Designing a minibinder against a Deinococcus DUF6194 protein

The target, a DUF6194 domain-containing protein from Deinococcus: MPRPFLTVLRNSGGMDEQEMLTALRELFPRAEVTEAMNAFFWFAEGDERKLMPFLTLVTTDEHDRASRLSREGAYRLNFSLTPAEYASRFGPLPKARADWGVVDTGFDYAAPDRLMPHPIYAPLGWACIVRPGRESFEALVPLLRAAYERALT

The starting binder, 63 residues long: MKKEEYVKEAKKALKEKLGVDVDSVSNEELIKALESEEGYEKLKKRGVPIAFYAVLRKNYEKL

The predicted pose of the binder on its target:
Amino acid sequence: MPRPFLTVLRNSGGMDEQEMLTALRELFPRAEVTEAMNAFFWFAEGDERKLMPFLTLVTTDEHDRASRLSREGAYRLNFSLTPAEYASRFGPLPKARADWGVVDTGFDYAAPDRLMPHPIYAPLGWACIVRPGRESFEALVPLLRAAYERALT
Amino acid sequence: MKKEEYVKEAKKALKEKLGVDVDSVSNEELIKALESEEGYEKLKKRGVPIAFYAVLRKNYEKL
Repeated sequence: MPRPFLTVLRNSGGMDEQEMLTALRELFPRAEVTEAMNAFFWFAEGDERKLMPFLTLVTTDEHDRASRLSREGAYRLNFSLTPAEYASRFGPLPKARADWGVVDTGFDYAAPDRLMPHPIYAPLGWACIVRPGRESFEALVPLLRAAYERALT
Repeated sequence: MKKEEYVKEAKKALKEKLGVDVDSVSNEELIKALESEEGYEKLKKRGVPIAFYAVLRKNYEKL
């Protein structure tokens, strides 16, 4: 009997969830992290109301199914960009759907290791990446720091 | 902060930062969604992001 095809994500060489959480803790040692609904939310220190995170890590398809995060080893890192940062990479912000469903930006939202618009919140300037490799993560650090610095102000 | 004050601040943030039309959502409706998950589906259709809801609910339960 042939074995069923296994997902390539666990074999892609990307950073696993614990590696990513460790790296983000080291990058943002003062940020406050909240875990809720199978996701992690980063807030700048001193944000008393905690209404808007600057960075999130989602591990399940519980909230949206755009990235097929039920695959073994999958997670999606999400973070805000300015409209200018977004536009330089993807073109102008798309218009939000009335139902806040998935926006068609031409990207495969399940593809690993590719910076892309957030499947739902791209109209707000959010971007995402599924299970990035170490090299891609290191290239993203300036954008992640910029999001953090904006949250501090 | 009292729970009702937190709900008013959350509605303000939804409108000002996310552009969500919260005028059609009563304070009571939002409170019900923050006290249990059953109310979220209606808020989702009105554009309340799941990530925002998750954080609001976690913080609300500490009040």

The site on the target combined strand residues, including T34, F41 and F43, with loops carrying M37, H63, W100, Y121 and the stretch from R49 to P53. The binder met it mainly with helix 1, helix 4 and the loop before helix 4. All structures and outcomes here were computed, so they are plausible predictions that no experiment has checked.

The first candidate combined Y6→E, L18→I, K44→Q and P49→Y. In the starting design, Y6 lay against target L51, L18 against target M52 and P49 against target Y121, while K44 grazed target H63 and W100. The candidate ranked lower and was dropped. The model could not place it reliably, perhaps because several nonpolar contacts were disturbed at once.

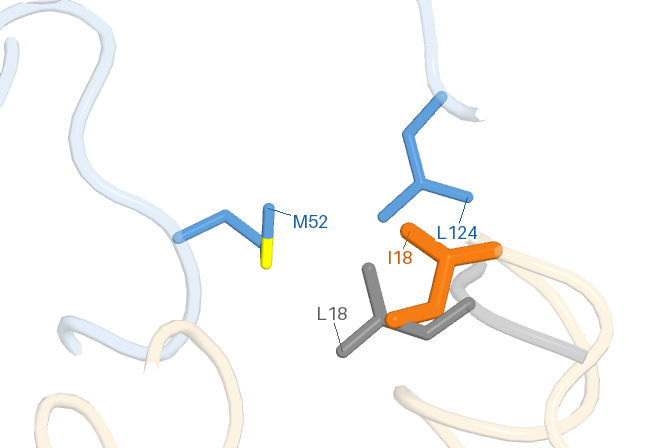
L18→I near target M52 and L124, overlaid on the earlier pose, with the old side chain gray, the new one orange and target residues blue. The close-ups each come from a single predicted structure, whose polar contacts are dashed; some don't hold up in repeat predictions, and the text doesn't count them.

Next came K17→R, A51→E, F52→G and Y53→V. K17 had brushed target M52, A51 had met target F41, F52 target L51 and M52, and Y53 target M37. The set was predicted to be deleterious, and its docking was uncertain. Removing two aromatic rings while placing a charge beside a target phenylalanine would plausibly spoil a hydrophobic patch.

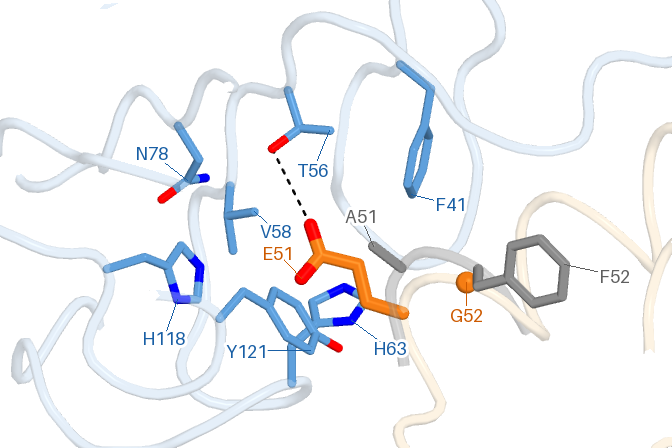
A51→E and F52→G, with target F41, H63 and Y121 among the residues drawn.

E9→R and A13→I changed helix 1, where E9 formed a salt bridge with target R49 and A13 touched target L51. The pair was predicted to be neutral and was not kept. R9 paired with target E48 instead, and I13 reached target L51 and M52. The binder's loop gained contacts with target W100 and Y121 but lost one with target F41, so gains and losses may have cancelled.

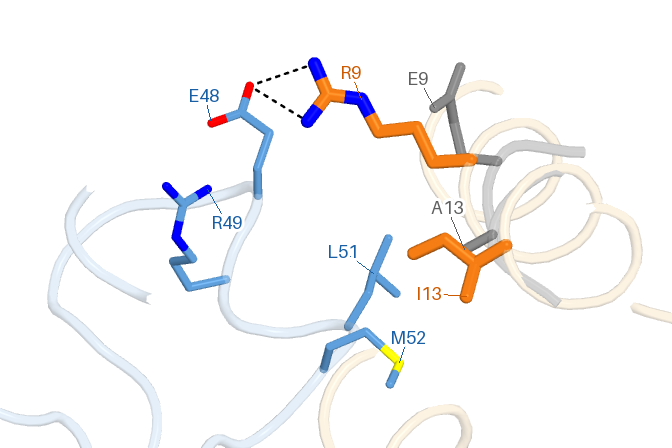
E9→R and A13→I with target E48, R49, L51 and M52.

A10→F and V55→I altered an alanine at the edge of target L51 and a valine resting on target F41, F43 and K50. This candidate was less likely to bind than the start, by the model, and had no dependable pose. Both edits added bulk, for which there may have been no room.

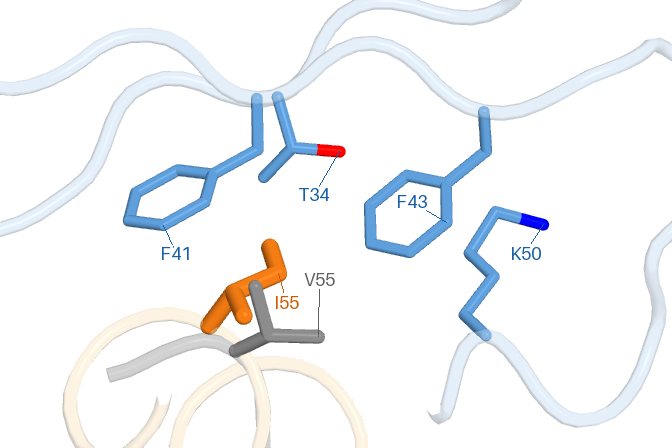
V55→I with target T34, F41, F43 and K50.

V55→L changed the same valine, alongside E37→F at a residue that only skimmed target M37. Again the candidate ranked lower, with its placement unresolved. A second larger residue at position 55 suggested crowding against the target's rings, although neither was tested alone.

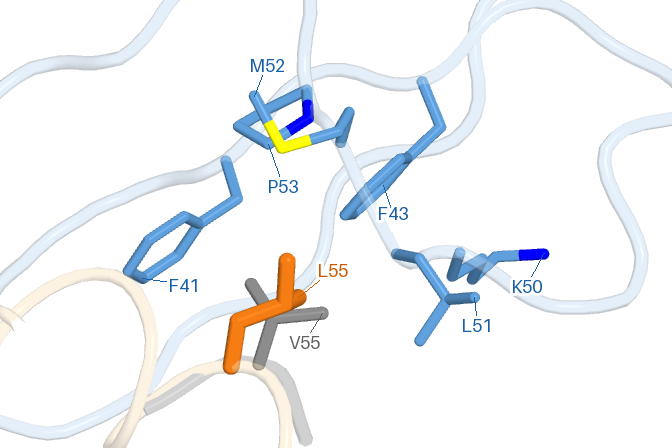
V55→L with target F41, F43 and K50 to P53.

G47→A and Y53→L replaced a loop glycine just touching target W100 and the tyrosine on target M37. They were expected to reduce affinity, and no clear binding mode emerged. Glycine permits backbone turns that alanine resists, and leucine lacks tyrosine's ring and hydroxyl, so either edit could have been responsible.

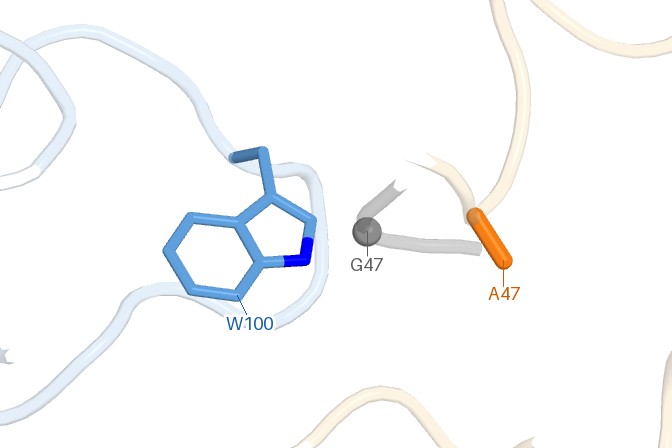
G47→A beside target W100.

The next candidate carried A10→V, V55→A, L56→W and N59→I. A10 and L56 had only grazed target L51, V55 sat on target F41, F43 and K50, and N59 hydrogen-bonded to the backbone of target K50. It was predicted to bind more tightly and became the running best. W56 packed against target L51 and hydrogen-bonded to its backbone, A55 still met both target phenylalanines, and I59 lay along target K50. V10 remained peripheral, while binder Y6 gained a hydrogen bond to the backbone of target R49. A smaller residue at 55 may have let the helix settle while tryptophan gripped the target loop, but the credit belonged to the set.

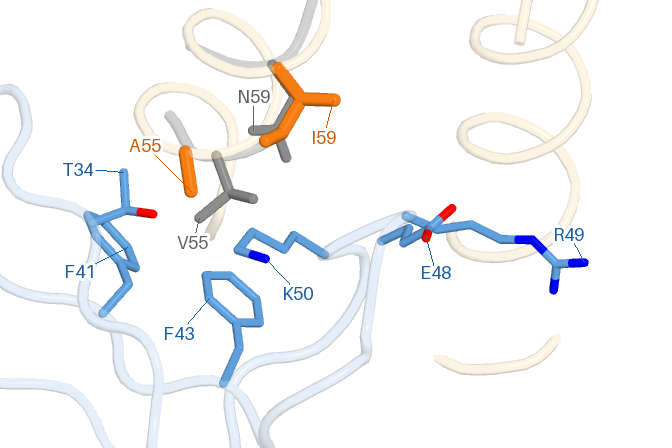
V55→A and N59→I with target T34, F41, F43 and E48 to K50.

On this background, E9→Q and K17→W changed the salt-bridge partner of target R49 and a lysine now resting on target M52. The candidate ranked below the running best. Q9 kept a hydrogen bond to target R49 and W17 reached target L51 and M52, but binder A54 lost target M37 and A55 lost target F41. The added ring apparently did not repay the lost charge pair and looser seating of helix 4.

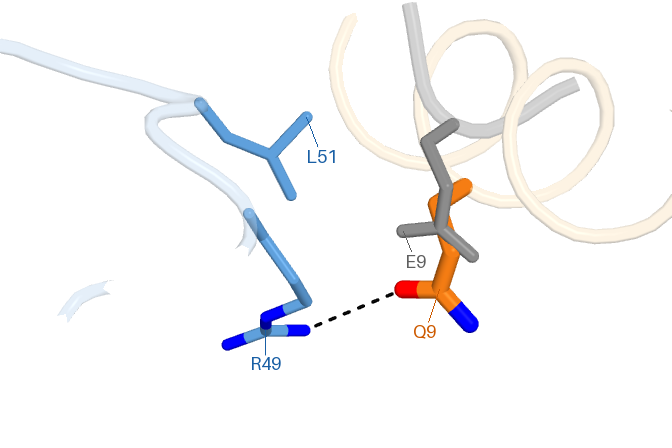
E9→Q with target R49 and L51.

Y6→L, K17→D, P49→I and I59→W followed. Y6 had held target R49 and L51, K17 target M52, P49 target W100 and Y121, and I59 target K50. The candidate was predicted to bind far more weakly and could not be docked with confidence. Its edits spanned much of the interface, leaving the cause unclear.

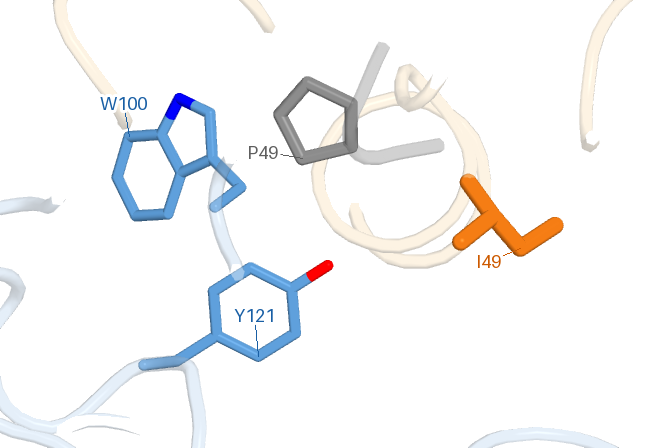
P49→I with target W100 and Y121, overlaid on the earlier pose.

Y6→L and I59→W were then tried by themselves, at the residues lying along target R49 to L51. This candidate also ranked far lower and lacked a reliable pose, so the pair sufficed for a large drop. Leucine cannot supply tyrosine's hydrogen bond, and tryptophan may have been too large beside target K50.

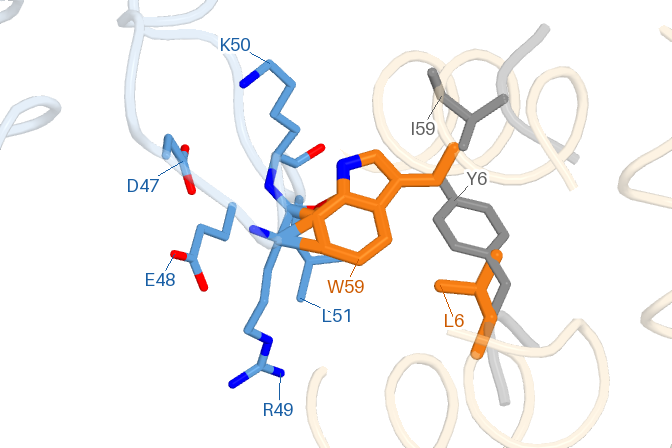
I59→W and Y6→L with target D47 to L51.

Y40→V and A54→P changed a tyrosine at the fringe of target M37 and an alanine nestled against target A36, M37 and F41. The pair was expected to enhance affinity and joined the running best. V40 had no lasting target contact and P54 kept the alanine's partners, so the contacts did not explain the gain. Proline suits the first turn of a helix and may have stiffened the start of helix 4.

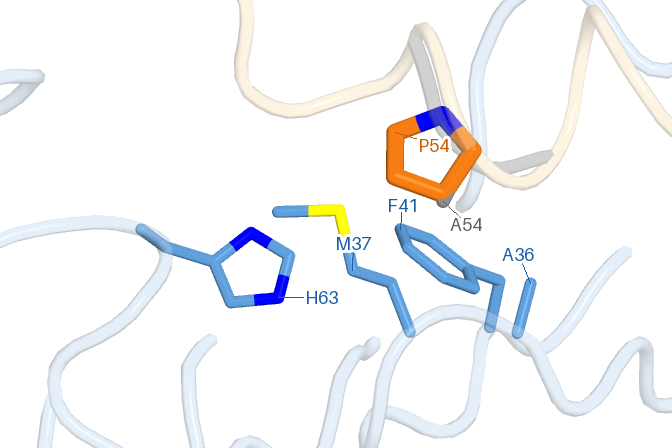
A54→P with target A36, M37, F41 and H63.

P49→M and A55→S altered the proline on target W100 and Y121 and the alanine on target F41 and F43. By the model, this candidate was much less likely to bind. M49 hardly reached its aromatic partners, while S55 stayed against the phenylalanines. The loop probably lost a rigid packing surface, and a hydroxyl may have been costly among nonpolar rings.

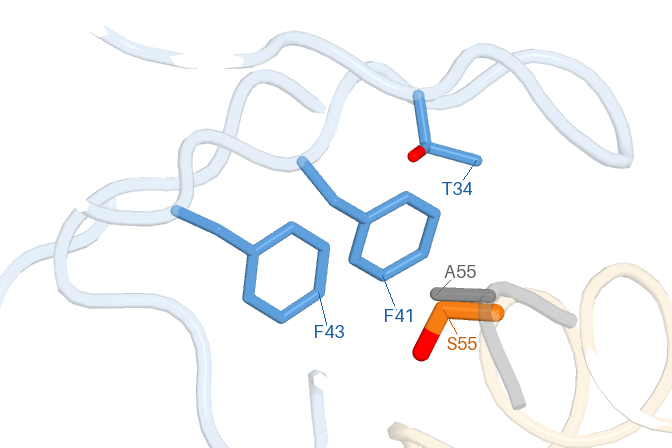
A55→S with target T34, F41 and F43.

Y6→D and P54→M replaced the tyrosine bonded to the backbone of target R49 and the proline on target A36, M37 and F41. They were predicted to be strongly deleterious, leaving no trustworthy pose. Aspartate lacks tyrosine's reach and packing surface, and methionine may have overfilled a shallow spot.

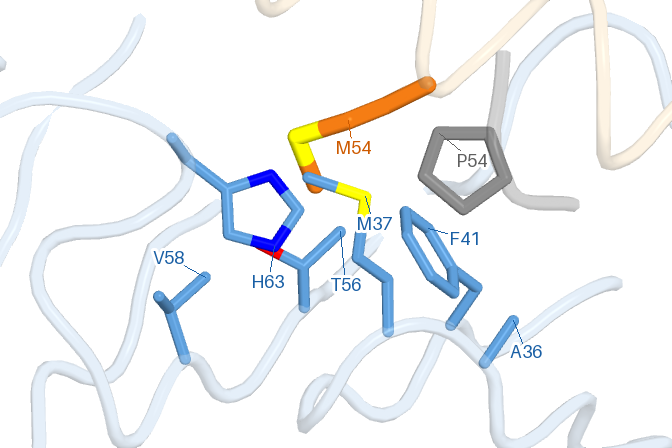
P54→M with target A36, M37, F41 and H63, overlaid on the earlier pose.

Y6→V changed that tyrosine again, together with K58→Q at a lysine lying over target T34 and A36. The candidate ranked far lower and its position was uncertain. Every replacement of Y6 so far had accompanied a drop, suggesting that its ring and hydroxyl mattered, though other edits were always present.

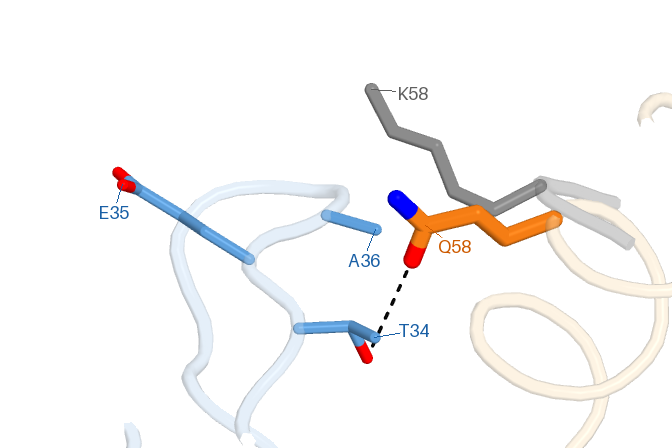
K58→Q with target T34, E35 and A36.

E9→M and K17→Y revisited the glutamate paired with target R49 and the lysine on target M52. They were expected to reduce affinity sharply. Both new residues kept the old packing partners, but the salt bridge was gone. That loss was a plausible cause, given that the neutral E9→R candidate had formed a substitute bridge, although the tyrosine may also have contributed.

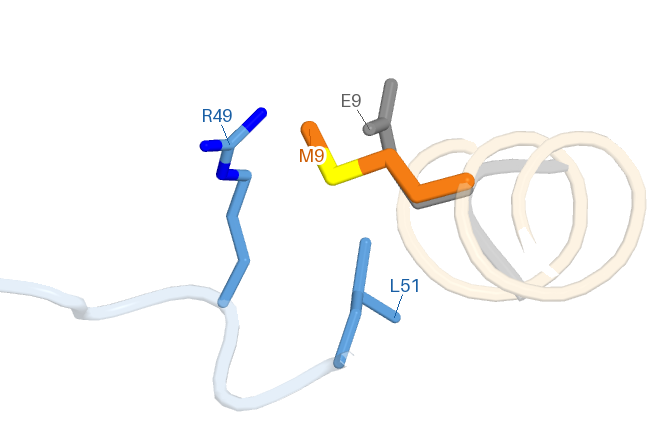
E9→M with target R49 and L51.

Another candidate combined E5→M, K17→R, F52→L and A55→S. E5 had no consistent partner, K17 touched target M52, F52 fitted against target M52, P53 and W126, and A55 met target F41 and F43. It was predicted to bind much more weakly, with no convincing pose. A lost aromatic ring and a hydroxyl in the hydrophobic patch were reasonable suspects.

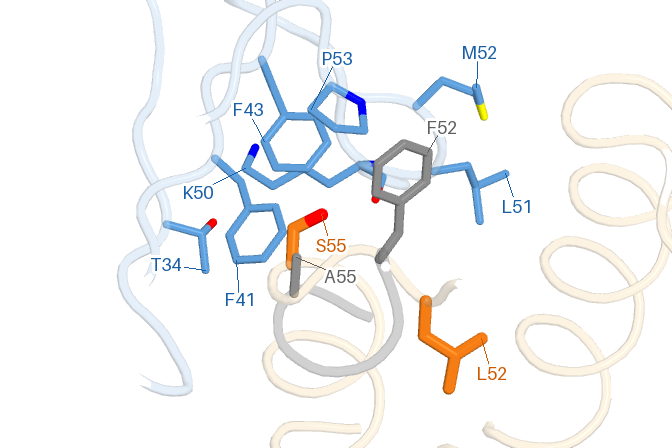
F52→L and A55→S with target F41, F43, M52 and P53, overlaid on the earlier pose.

L30→I and E35→K fell in helix 2, where neither residue made regular contact with the target. The candidate ranked higher and became the running best. The new residues also stayed clear of the target. Binder K44 gained packing on target W100, while A13 lost target L51 and K58 lost target T34. These shifts offered no clear explanation, and the effect may have come through the binder's own fold or charge.

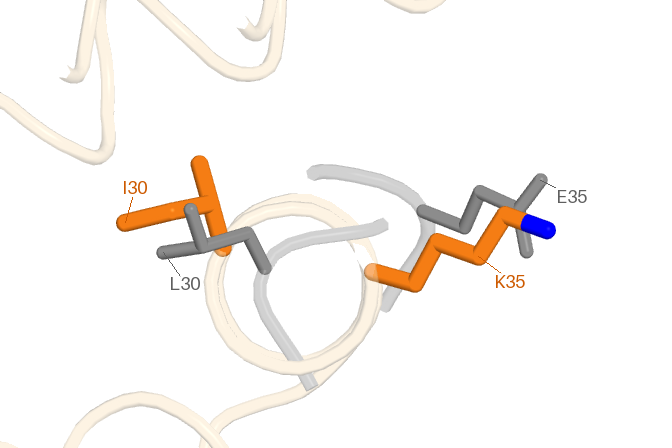
L30→I and E35→K, with no target residue near enough to draw.

E9→Q, V10→Y, P54→F and A55→D came next. E9 had paired with target R49, V10 had brushed target L51, P54 had sat on target A36, M37, F41 and H63, and A55 on target F41 and F43. The set was predicted to be highly deleterious, and the model found no settled complex. Bulk at 54 and a buried charge at 55 probably clashed with this surface, on top of the lost salt bridge.

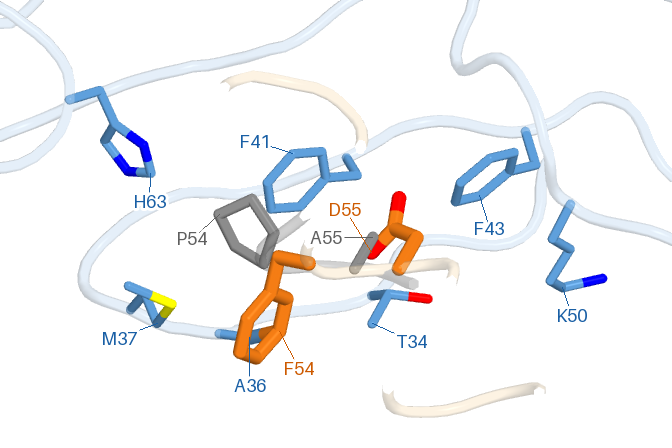
P54→F and A55→D with target A36, M37, F41, F43 and H63.

K17→N and N27→L changed the lysine on target M52 and an asparagine without steady target contact. The candidate ranked far lower and was discarded. N17 still touched target M52, and L27 remained off the interface. Binder K44, Y53 and P54 lost target W100, M37 and H63 respectively, while other contacts appeared. The size of the drop was hard to explain from contacts, but asparagine is a poor helix former and N27 may have capped helix 2.

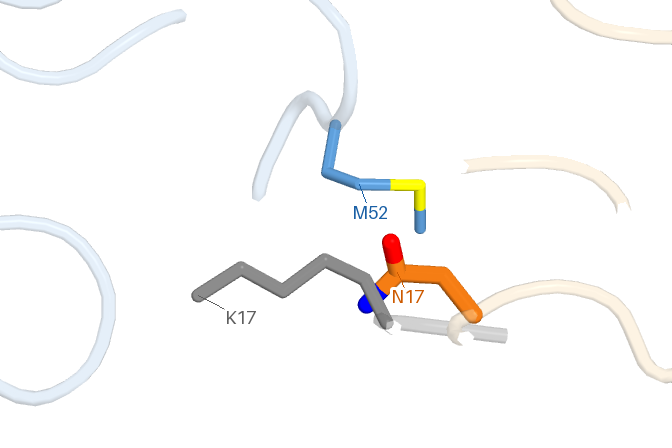
K17→N beside target M52.

The best design overall carried A10→V, L30→I, E35→K, Y40→V, A54→P, V55→A, L56→W and N59→I. It ranked far above the start, with a confidently predicted interface.

Its sequence: MKKEEYVKEVKKALKEKLGVDVDSVSNEEIIKALKSEEGVEKLKKRGVPIAFYPAWRKIYEKL

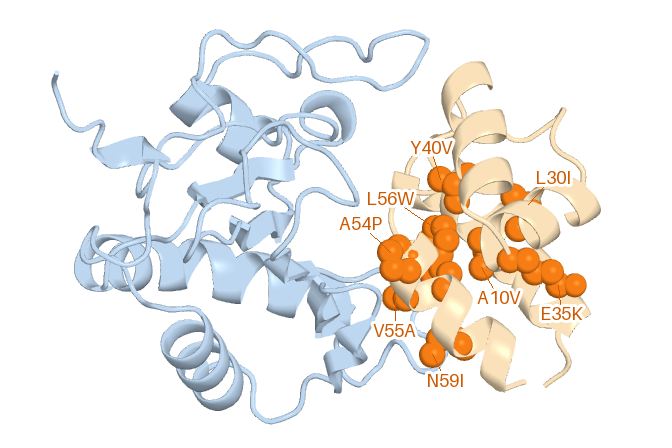
The final complex, with the target pale blue, the binder pale orange and side chains that differ from the start as orange spheres.

The predictions favored a binder that gripped the target's R49 to P53 loop with both packing and hydrogen bonds. Binder Y6 and W56 supplied aromatic side chains that also bonded to the target backbone, and E9 supplied a charge partner for target R49. Binder I59 lay on target K50, K17 and L18 on target M52, and F52 against target F41, M52, P53 and W126. Over target A36, M37, F41 and F43, the model preferred compact nonpolar residues, P54 and A55, flanked by Y53 hydrogen-bonding to target H63. Binder G47 and P49 fitted the loop against target W100.

The predictions disfavored candidates with bulky residues at binder positions 54 or 55, polar ones at 55, an uncharged residue at 9, or replacements for Y6, K17, P49, F52 or Y53. Since edits always came in groups, these preferences were inferred from patterns across candidates, and no single edit was isolated.